Redesigning a minibinder against a Propionibacterium endonuclease domain-containing protein

Our target was an endonuclease domain-containing protein from Propionibacterium, with this sequence: MCMTLPGVESALESRYVRNVVRDHALPEGERQVWLGRTRVDCLIPEYGLIIELDGRAHHEHRRFRDMGRDNANLVDRGLVTLRYGWHDVATRPCSVARQLASILHRRGWDGRPRPCKRCREPGPQLH

The minibinder started out as: MPEYMRKFLRQYRRLRRYLRKNGIKPYRIEADDSKSNPYITMILKYKDLKGKDVTKIIKVRKN

In silico complex, binder last:
Amino acid sequence: MCMTLPGVESALESRYVRNVVRDHALPEGERQVWLGRTRVDCLIPEYGLIIELDGRAHHEHRRFRDMGRDNANLVDRGLVTLRYGWHDVATRPCSVARQLASILHRRGWDGRPRPCKRCREPGPQLH
Amino acid sequence: MPEYMRKFLRQYRRLRRYLRKNGIKPYRIEADDSKSNPYITMILKYKDLKGKDVTKIIKVRKN
Repeated sequence: MCMTLPGVESALESRYVRNVVRDHALPEGERQVWLGRTRVDCLIPEYGLIIELDGRAHHEHRRFRDMGRDNANLVDRGLVTLRYGWHDVATRPCSVARQLASILHRRGWDGRPRPCKRCREPGPQLH
Repeated sequence: MPEYMRKFLRQYRRLRRYLRKNGIKPYRIEADDSKSNPYITMILKYKDLKGKDVTKIIKVRKN
């Protein structure tokens, strides 16, 4: 597996922006924002949210370091981190959008998510 | 929402609209909203339409 193919991380971020955010009329925020010595994938300043998009498998040490950084951003800056993986964004963009919209509403967003084409498509239903 | 945050977001949205309208993508964005900082700041670096490097700073006192 190539660890650093050109455009791989950009593709996940582009898919998030298109399929989760724009398709559902959610706030876009800013991408690739420096917070001190660390860079976050997306910051939504109006609602105090960090979005981290991670398309790679995690080792235990990496997961622990991610939690530490998320906790520091929460304590020092009041910023809550939401983490989404490739499978979330690629296979469940509408579910990610619903979750994000719910969180945005709890933090003061007064907009409404727009249903996208995939939301209206017939699909397997579990009864 | 605190008044300083409304002022910050107004400036931020105005700059963002200008950049998007002109097709300008910042190549670096920094923010500092640490609770200990008496200011909320955001720094955007971009190339203007003539290719010149510009640093725009939004800085608002929290009171």

All the structures and binding effects you will meet here came from computation, and none was measured.

The first candidate made the binder changes R13->K + D32->Q. Judged against the parent, meaning the best design so far, its predicted hold on the target was far looser. R13, on the binder's first helix, had formed a salt bridge with target E46, and D32, on its first strand, another with target R77. Lysine keeps the charge with a shorter reach, while glutamine gives up the charge, so either bridge may have suffered. No reliable bound structure emerged to tell us which.

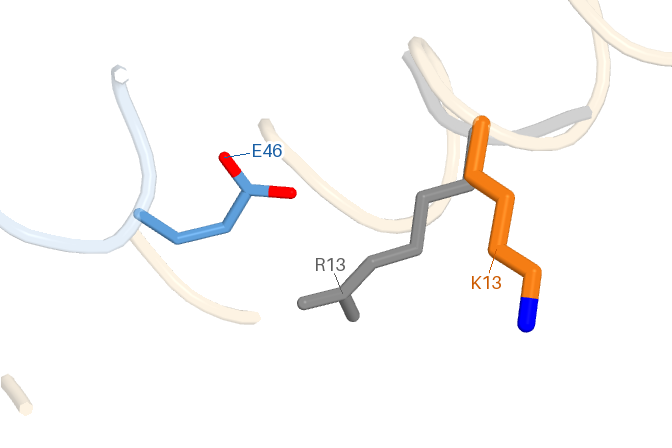
R13->K beside target E46, with the candidate laid onto the parent's pose; in close-ups the old side chain is gray, the new one orange and target residues blue. The close-ups each come from a single predicted structure, whose polar contacts are dashed; the text goes by what most predictions agree on, which may be fewer bonds.

Next came R20->Y + I29->F, after which predicted binding deteriorated sharply. Binder R20, on the helix, had made no lasting contact, whereas I29, on the strand, had rested against target E30 and V33 and shared a backbone hydrogen bond with target W34. That made the bulkier ring at 29 the likelier suspect, although this candidate could not be placed on the target with confidence.

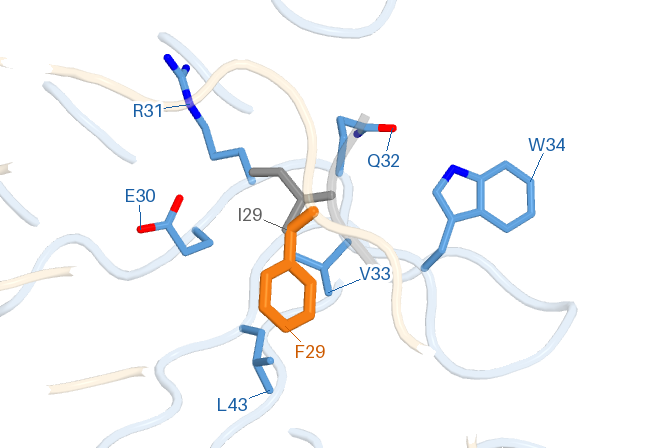
I29->F with target E30, R31, Q32, V33, W34 and L43.

With Y12->H + D33->G in place, modelled binding fell steeply. On the binder's helix, Y12 had hydrogen-bonded to target E30 and lain against both it and P45, while binder D33, in a loop, had only grazed target R77 and L79. Histidine may have been too short, or glycine may have made the loop too flexible. The bound arrangement was again uncertain, and the starting design remained the parent.

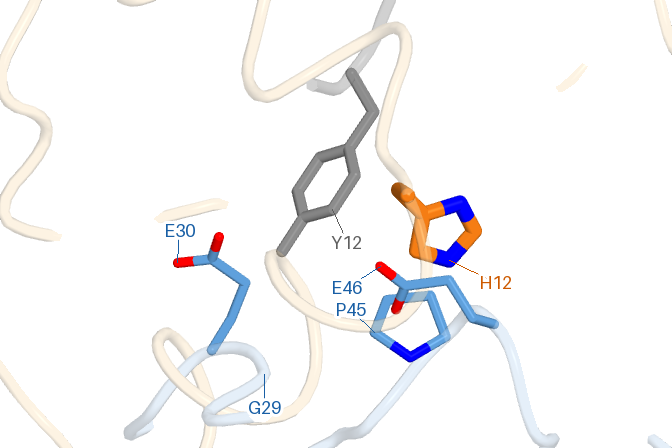
Y12->H laid onto the parent's pose, with target G29, E30, P45 and E46.

Introducing K7->E + D33->L gave an improvement in predicted binding. Position 7, on the helix, had no steady contact before or after. Leucine at 33, however, settled against target L79, which the aspartate had hardly reached, and binder K35 gained contact with target R77. One hydrophobic side chain meeting another is the natural explanation, though the two changes were not separated. Both were carried forward in the new parent.

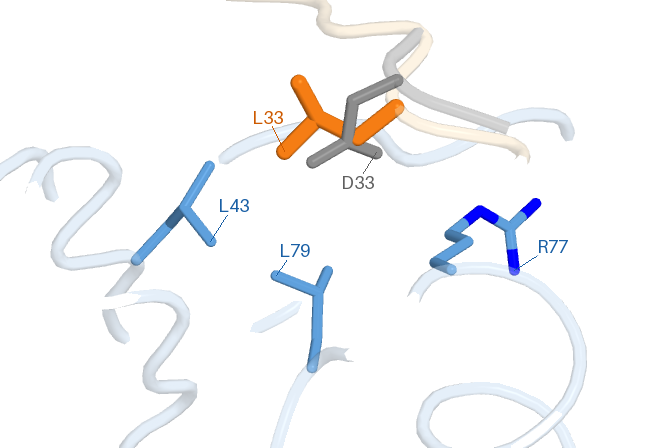
D33->L with target L43, R77 and L79.

The computed effect of F8->L + A31->T was a large reduction in target engagement. Binder position 8, on the helix, lost its faint touch on target P45. On the strand, T31 kept the backbone hydrogen bond to target W34 and added contact with V33. Binder M1 and M5 also picked up contacts, but Y12 came off target P45, I29 off target E30, and L33 off target L79. The pair may have shifted the binder, trading useful contacts for poorer ones.

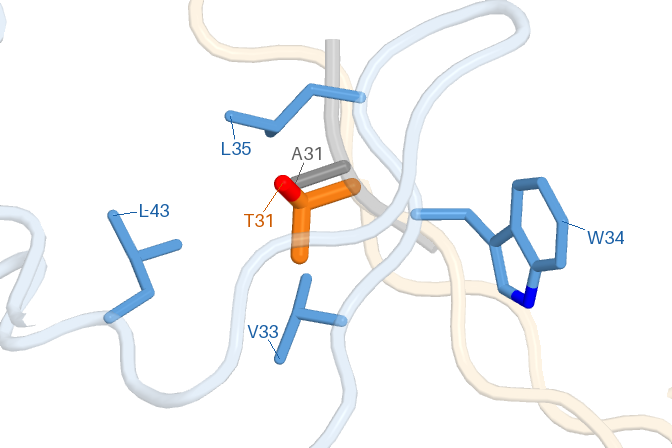
A31->T with target V33, W34, L35 and L43.

Then came I29->F alone, and against the parent its predicted hold was far looser. Phenylalanine touched target E30 and V33 just as isoleucine had, and the backbone bond to W34 survived, so the contacts did not explain the loss. Perhaps the ring fitted less comfortably than isoleucine, whose branching near the backbone suits a strand. This time, at least, the cost belonged to a single change.

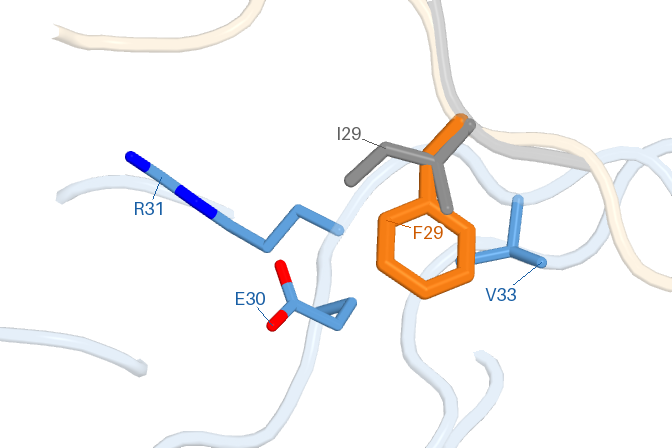
I29->F with target E30, R31 and V33.

After R28->S + I29->L, expected binding deteriorated badly. On the binder's strand, the long side chain of R28 had lain against target W34, and serine gave that up for a glancing touch on target M3. L29 kept all of isoleucine's partners. Uncovering the tryptophan was a plausible cause, but we have just seen position 29 fare poorly with its contacts intact, so leucine could have contributed too.

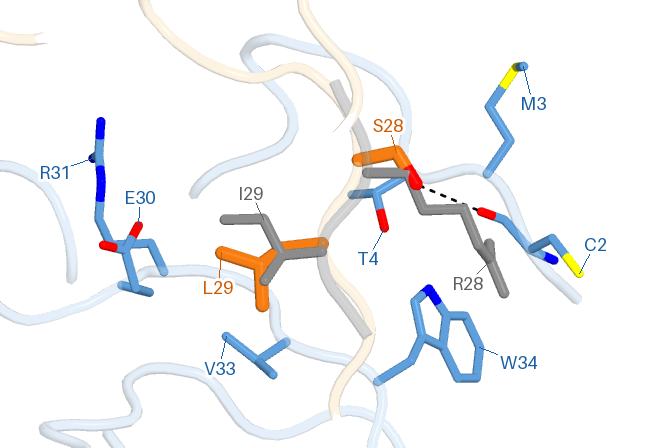
R28->S + I29->L with target residues including M3, E30, V33 and W34.

With L9->K in place, predicted binding stayed level. This helix position leaned on target E46 whether it held leucine or lysine. You might have expected a salt bridge between the opposite charges, but none appeared, and the lysine's hydrocarbon stem may simply have stood in for leucine. New contacts from binder M5, F8 and R13 to target E46, P45 and Y47, respectively, brought no net benefit, and the parent stayed.

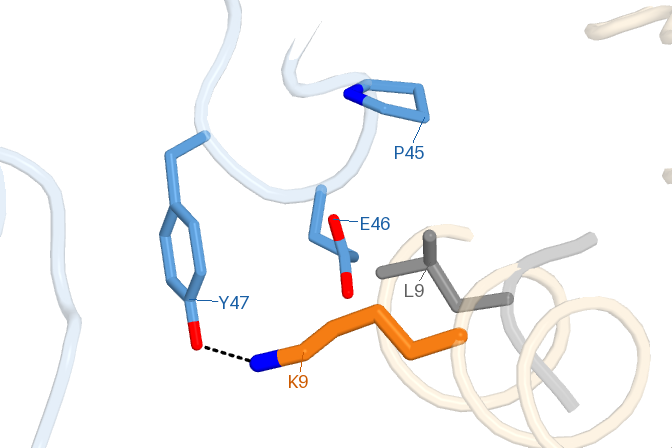
L9->K with target P45, E46 and Y47.

Introducing Y12->W + A31->F produced no real shift in modelled binding. Tryptophan preserved the tyrosine's contacts, including a hydrogen bond to target E30, and added target G29. Binder A31 had offered only its backbone bond to target W34, whereas F31 also reached target V33, L43 and P45. Meanwhile binder I29 lost touch with target E30. A gain and a cost may have cancelled, and the pair was not kept.

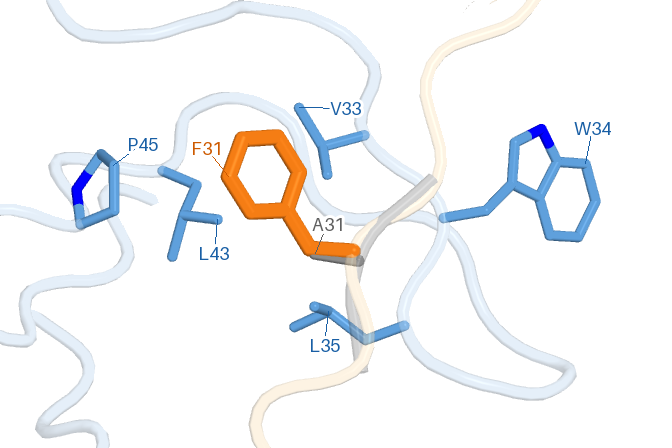
A31->F with target V33, W34, L35, L43 and P45.

For R13->F, computed target engagement was comparable to the parent's. The binder's arginine had rested against target E46 and formed a salt bridge with it, while phenylalanine scarcely brushed it. Apparently that bridge was worth little in this parent, as can happen when water competes for the charges. This cast some suspicion back on D32->Q in the first candidate, though both the parent and the replacement at 13 differed. Arginine stayed.

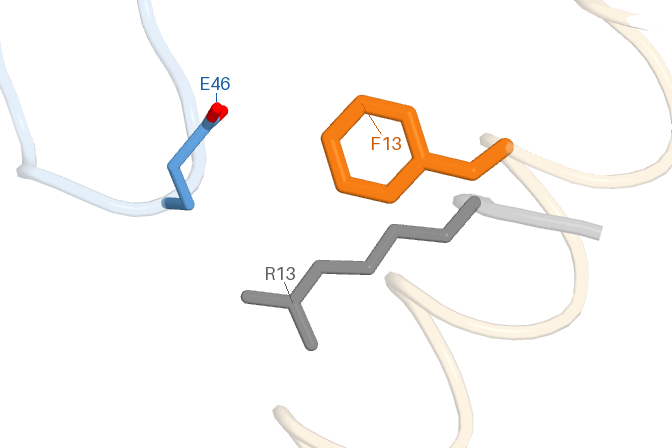
R13->F beside target E46.

The next candidate carried A31->F + L33->M, and against the parent its predicted hold was firmer. Binder F31 kept the backbone bond to target W34 and spread its ring across target E30, V33, L43 and P45, a largely hydrophobic patch that alanine had been too small to cover. M33 took over the leucine's contact with target L79. The contacts pointed to the ring, but it had brought no net gain alongside W12 and was never tried alone, so methionine may share the credit. This pair became part of the parent.

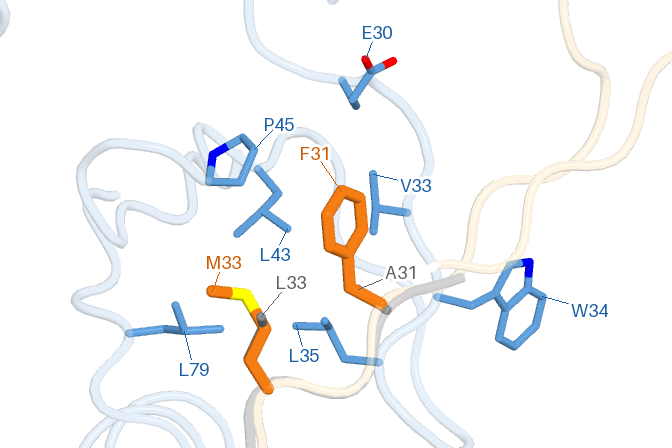
A31->F + L33->M with target residues including V33, L43, P45 and L79.

After Q11->K + I29->A, modelled binding remained comparable. Helix position 11 made no steady contact in either form. Alanine at 29 lost the contact with target E30 but kept the backbone bond to W34, and binder K25 came near the like charge of target R22. So a small residue was tolerated where a large one had been costly. Perhaps, with binder F31 now covering target V33, position 29 was needed mainly for its backbone. Neither change was retained.

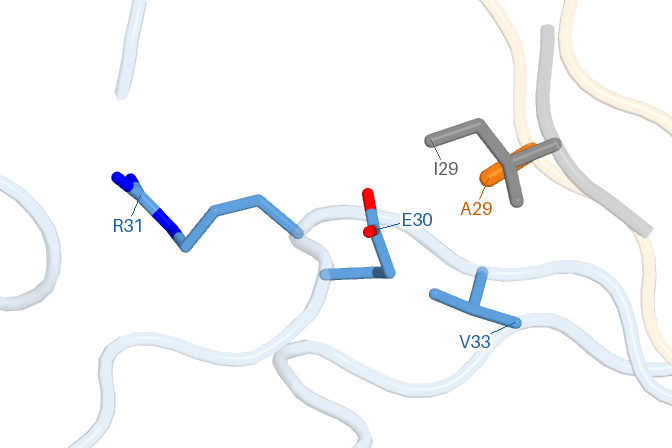
I29->A with target E30, R31 and V33.

With Y12->M + E30->M in the binder, predicted binding stayed level. Notice that this E30 was the binder's own, on the strand, where methionine lay against target W34 just as glutamate had. M12 lost the tyrosine's hydrogen bond and only skimmed target E30 and P45. Binder R16 and I29 also lost their packing against target E30, while M33 reached target P45. The tyrosine therefore seemed replaceable, unless gains elsewhere masked its loss. The parent was unchanged.

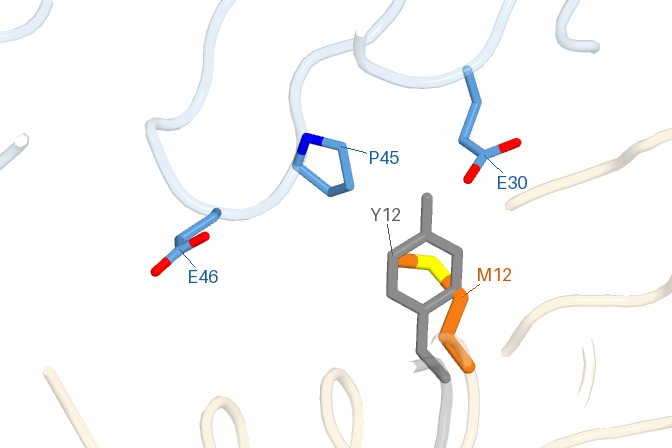
Y12->M with target E30, P45 and E46.

Introducing M33->H brought a decline in expected binding. Methionine in the binder's loop had nestled against target L79, but histidine left it and only just reached target R77. Nearby, binder K35 stopped packing against target D76 and R77, and F31 exchanged target V33 for L35. A rigid, more polar ring seemed a poor partner for L79, which fitted the gains seen in candidates that brought in leucine or methionine here.

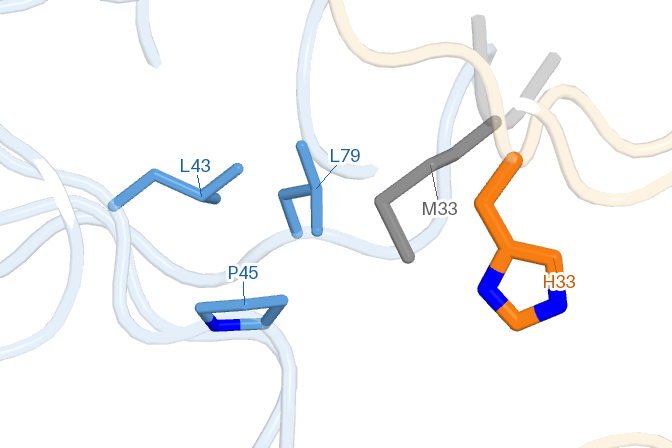
M33->H with target L43, P45 and L79.

The predicted effect of R16->Y was greatly reduced engagement relative to the parent. From the binder's helix, R16 had lain along target E30 and formed a salt bridge with it. Tyrosine still touched that glutamate and even hydrogen-bonded to it, but the charge pairing was gone, as was binder I29's contact with the same residue. A neutral hydrogen bond apparently could not replace this bridge. Compare position 13, where losing a similar-looking bridge had made little difference.

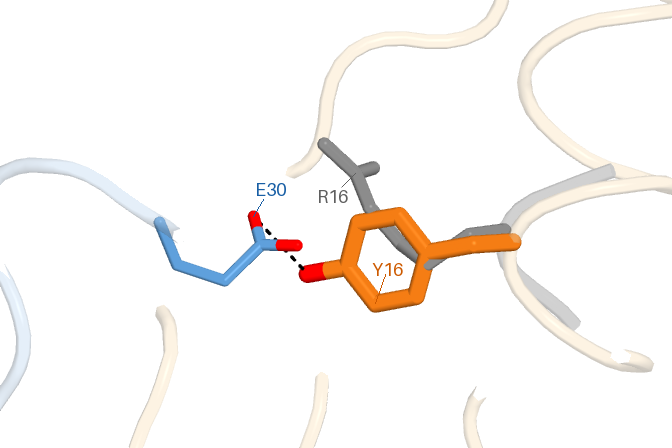
R16->Y beside target E30.

Then came L9->F, whose computed hold on the target was firmer than the parent's. Leucine on the binder's helix had touched only target E46, and phenylalanine kept that contact while extending to target P45. Aromatic rings often sit well against proline, which could explain why this change helped where lysine had not. It was carried forward.

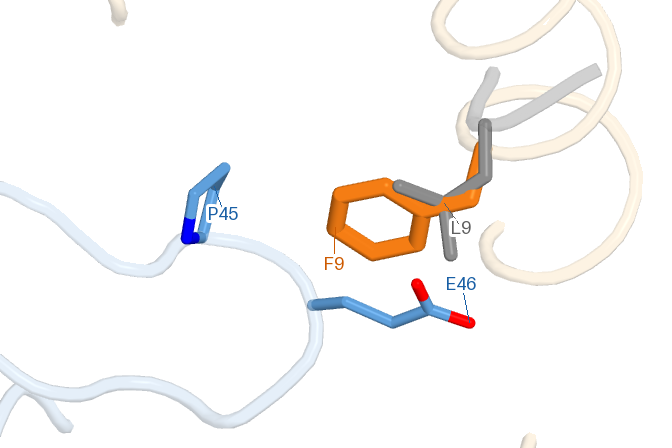
L9->F with target P45 and E46.

That candidate was the best overall. It carried K7->E + L9->F + A31->F + D33->M, the last by way of leucine, and was predicted to bind far better than the starting design, with a confidently modelled interface.

Its sequence was: MPEYMREFFRQYRRLRRYLRKNGIKPYRIEFDMSKSNPYITMILKYKDLKGKDVTKIIKVRKN

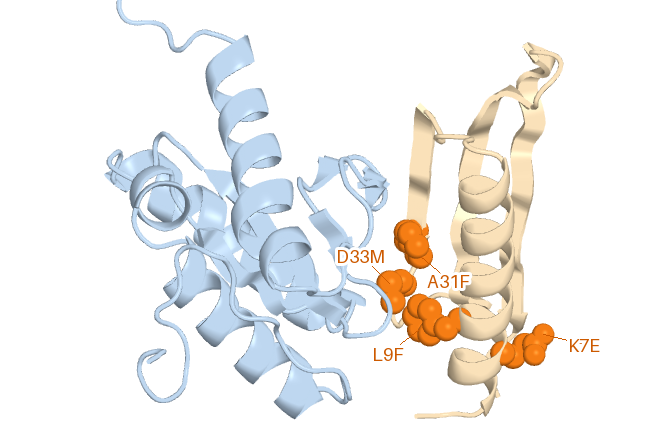
The whole final complex, with the target pale blue, the binder pale orange and the side chains that differ from the start as orange spheres.

So what did this target want from a binder? The predictions favored a strand joined to target W34 through the backbones of binder positions 29 and 31, with long side chains at 28 and 30 lying against the tryptophan. Around it they favored hydrophobic cover: phenylalanine at 31 over target V33, L43 and P45, phenylalanine at 9 against target P45 and E46, and methionine or leucine at 33 against target L79, with binder K35 holding on to target V75, D76 and R77. Among the charges, the clearest preference was for arginine at 16, facing target E30, while positions 12 and 13 allowed some substitutions.

The predictions argued against phenylalanine at binder position 29, histidine at 33 and tyrosine at 16, each of which was costly alone. Serine at 28, leucine at 29, threonine at 31, glutamine at 32, histidine at 12 and glycine at 33 also deserved caution, though each appeared only alongside another change.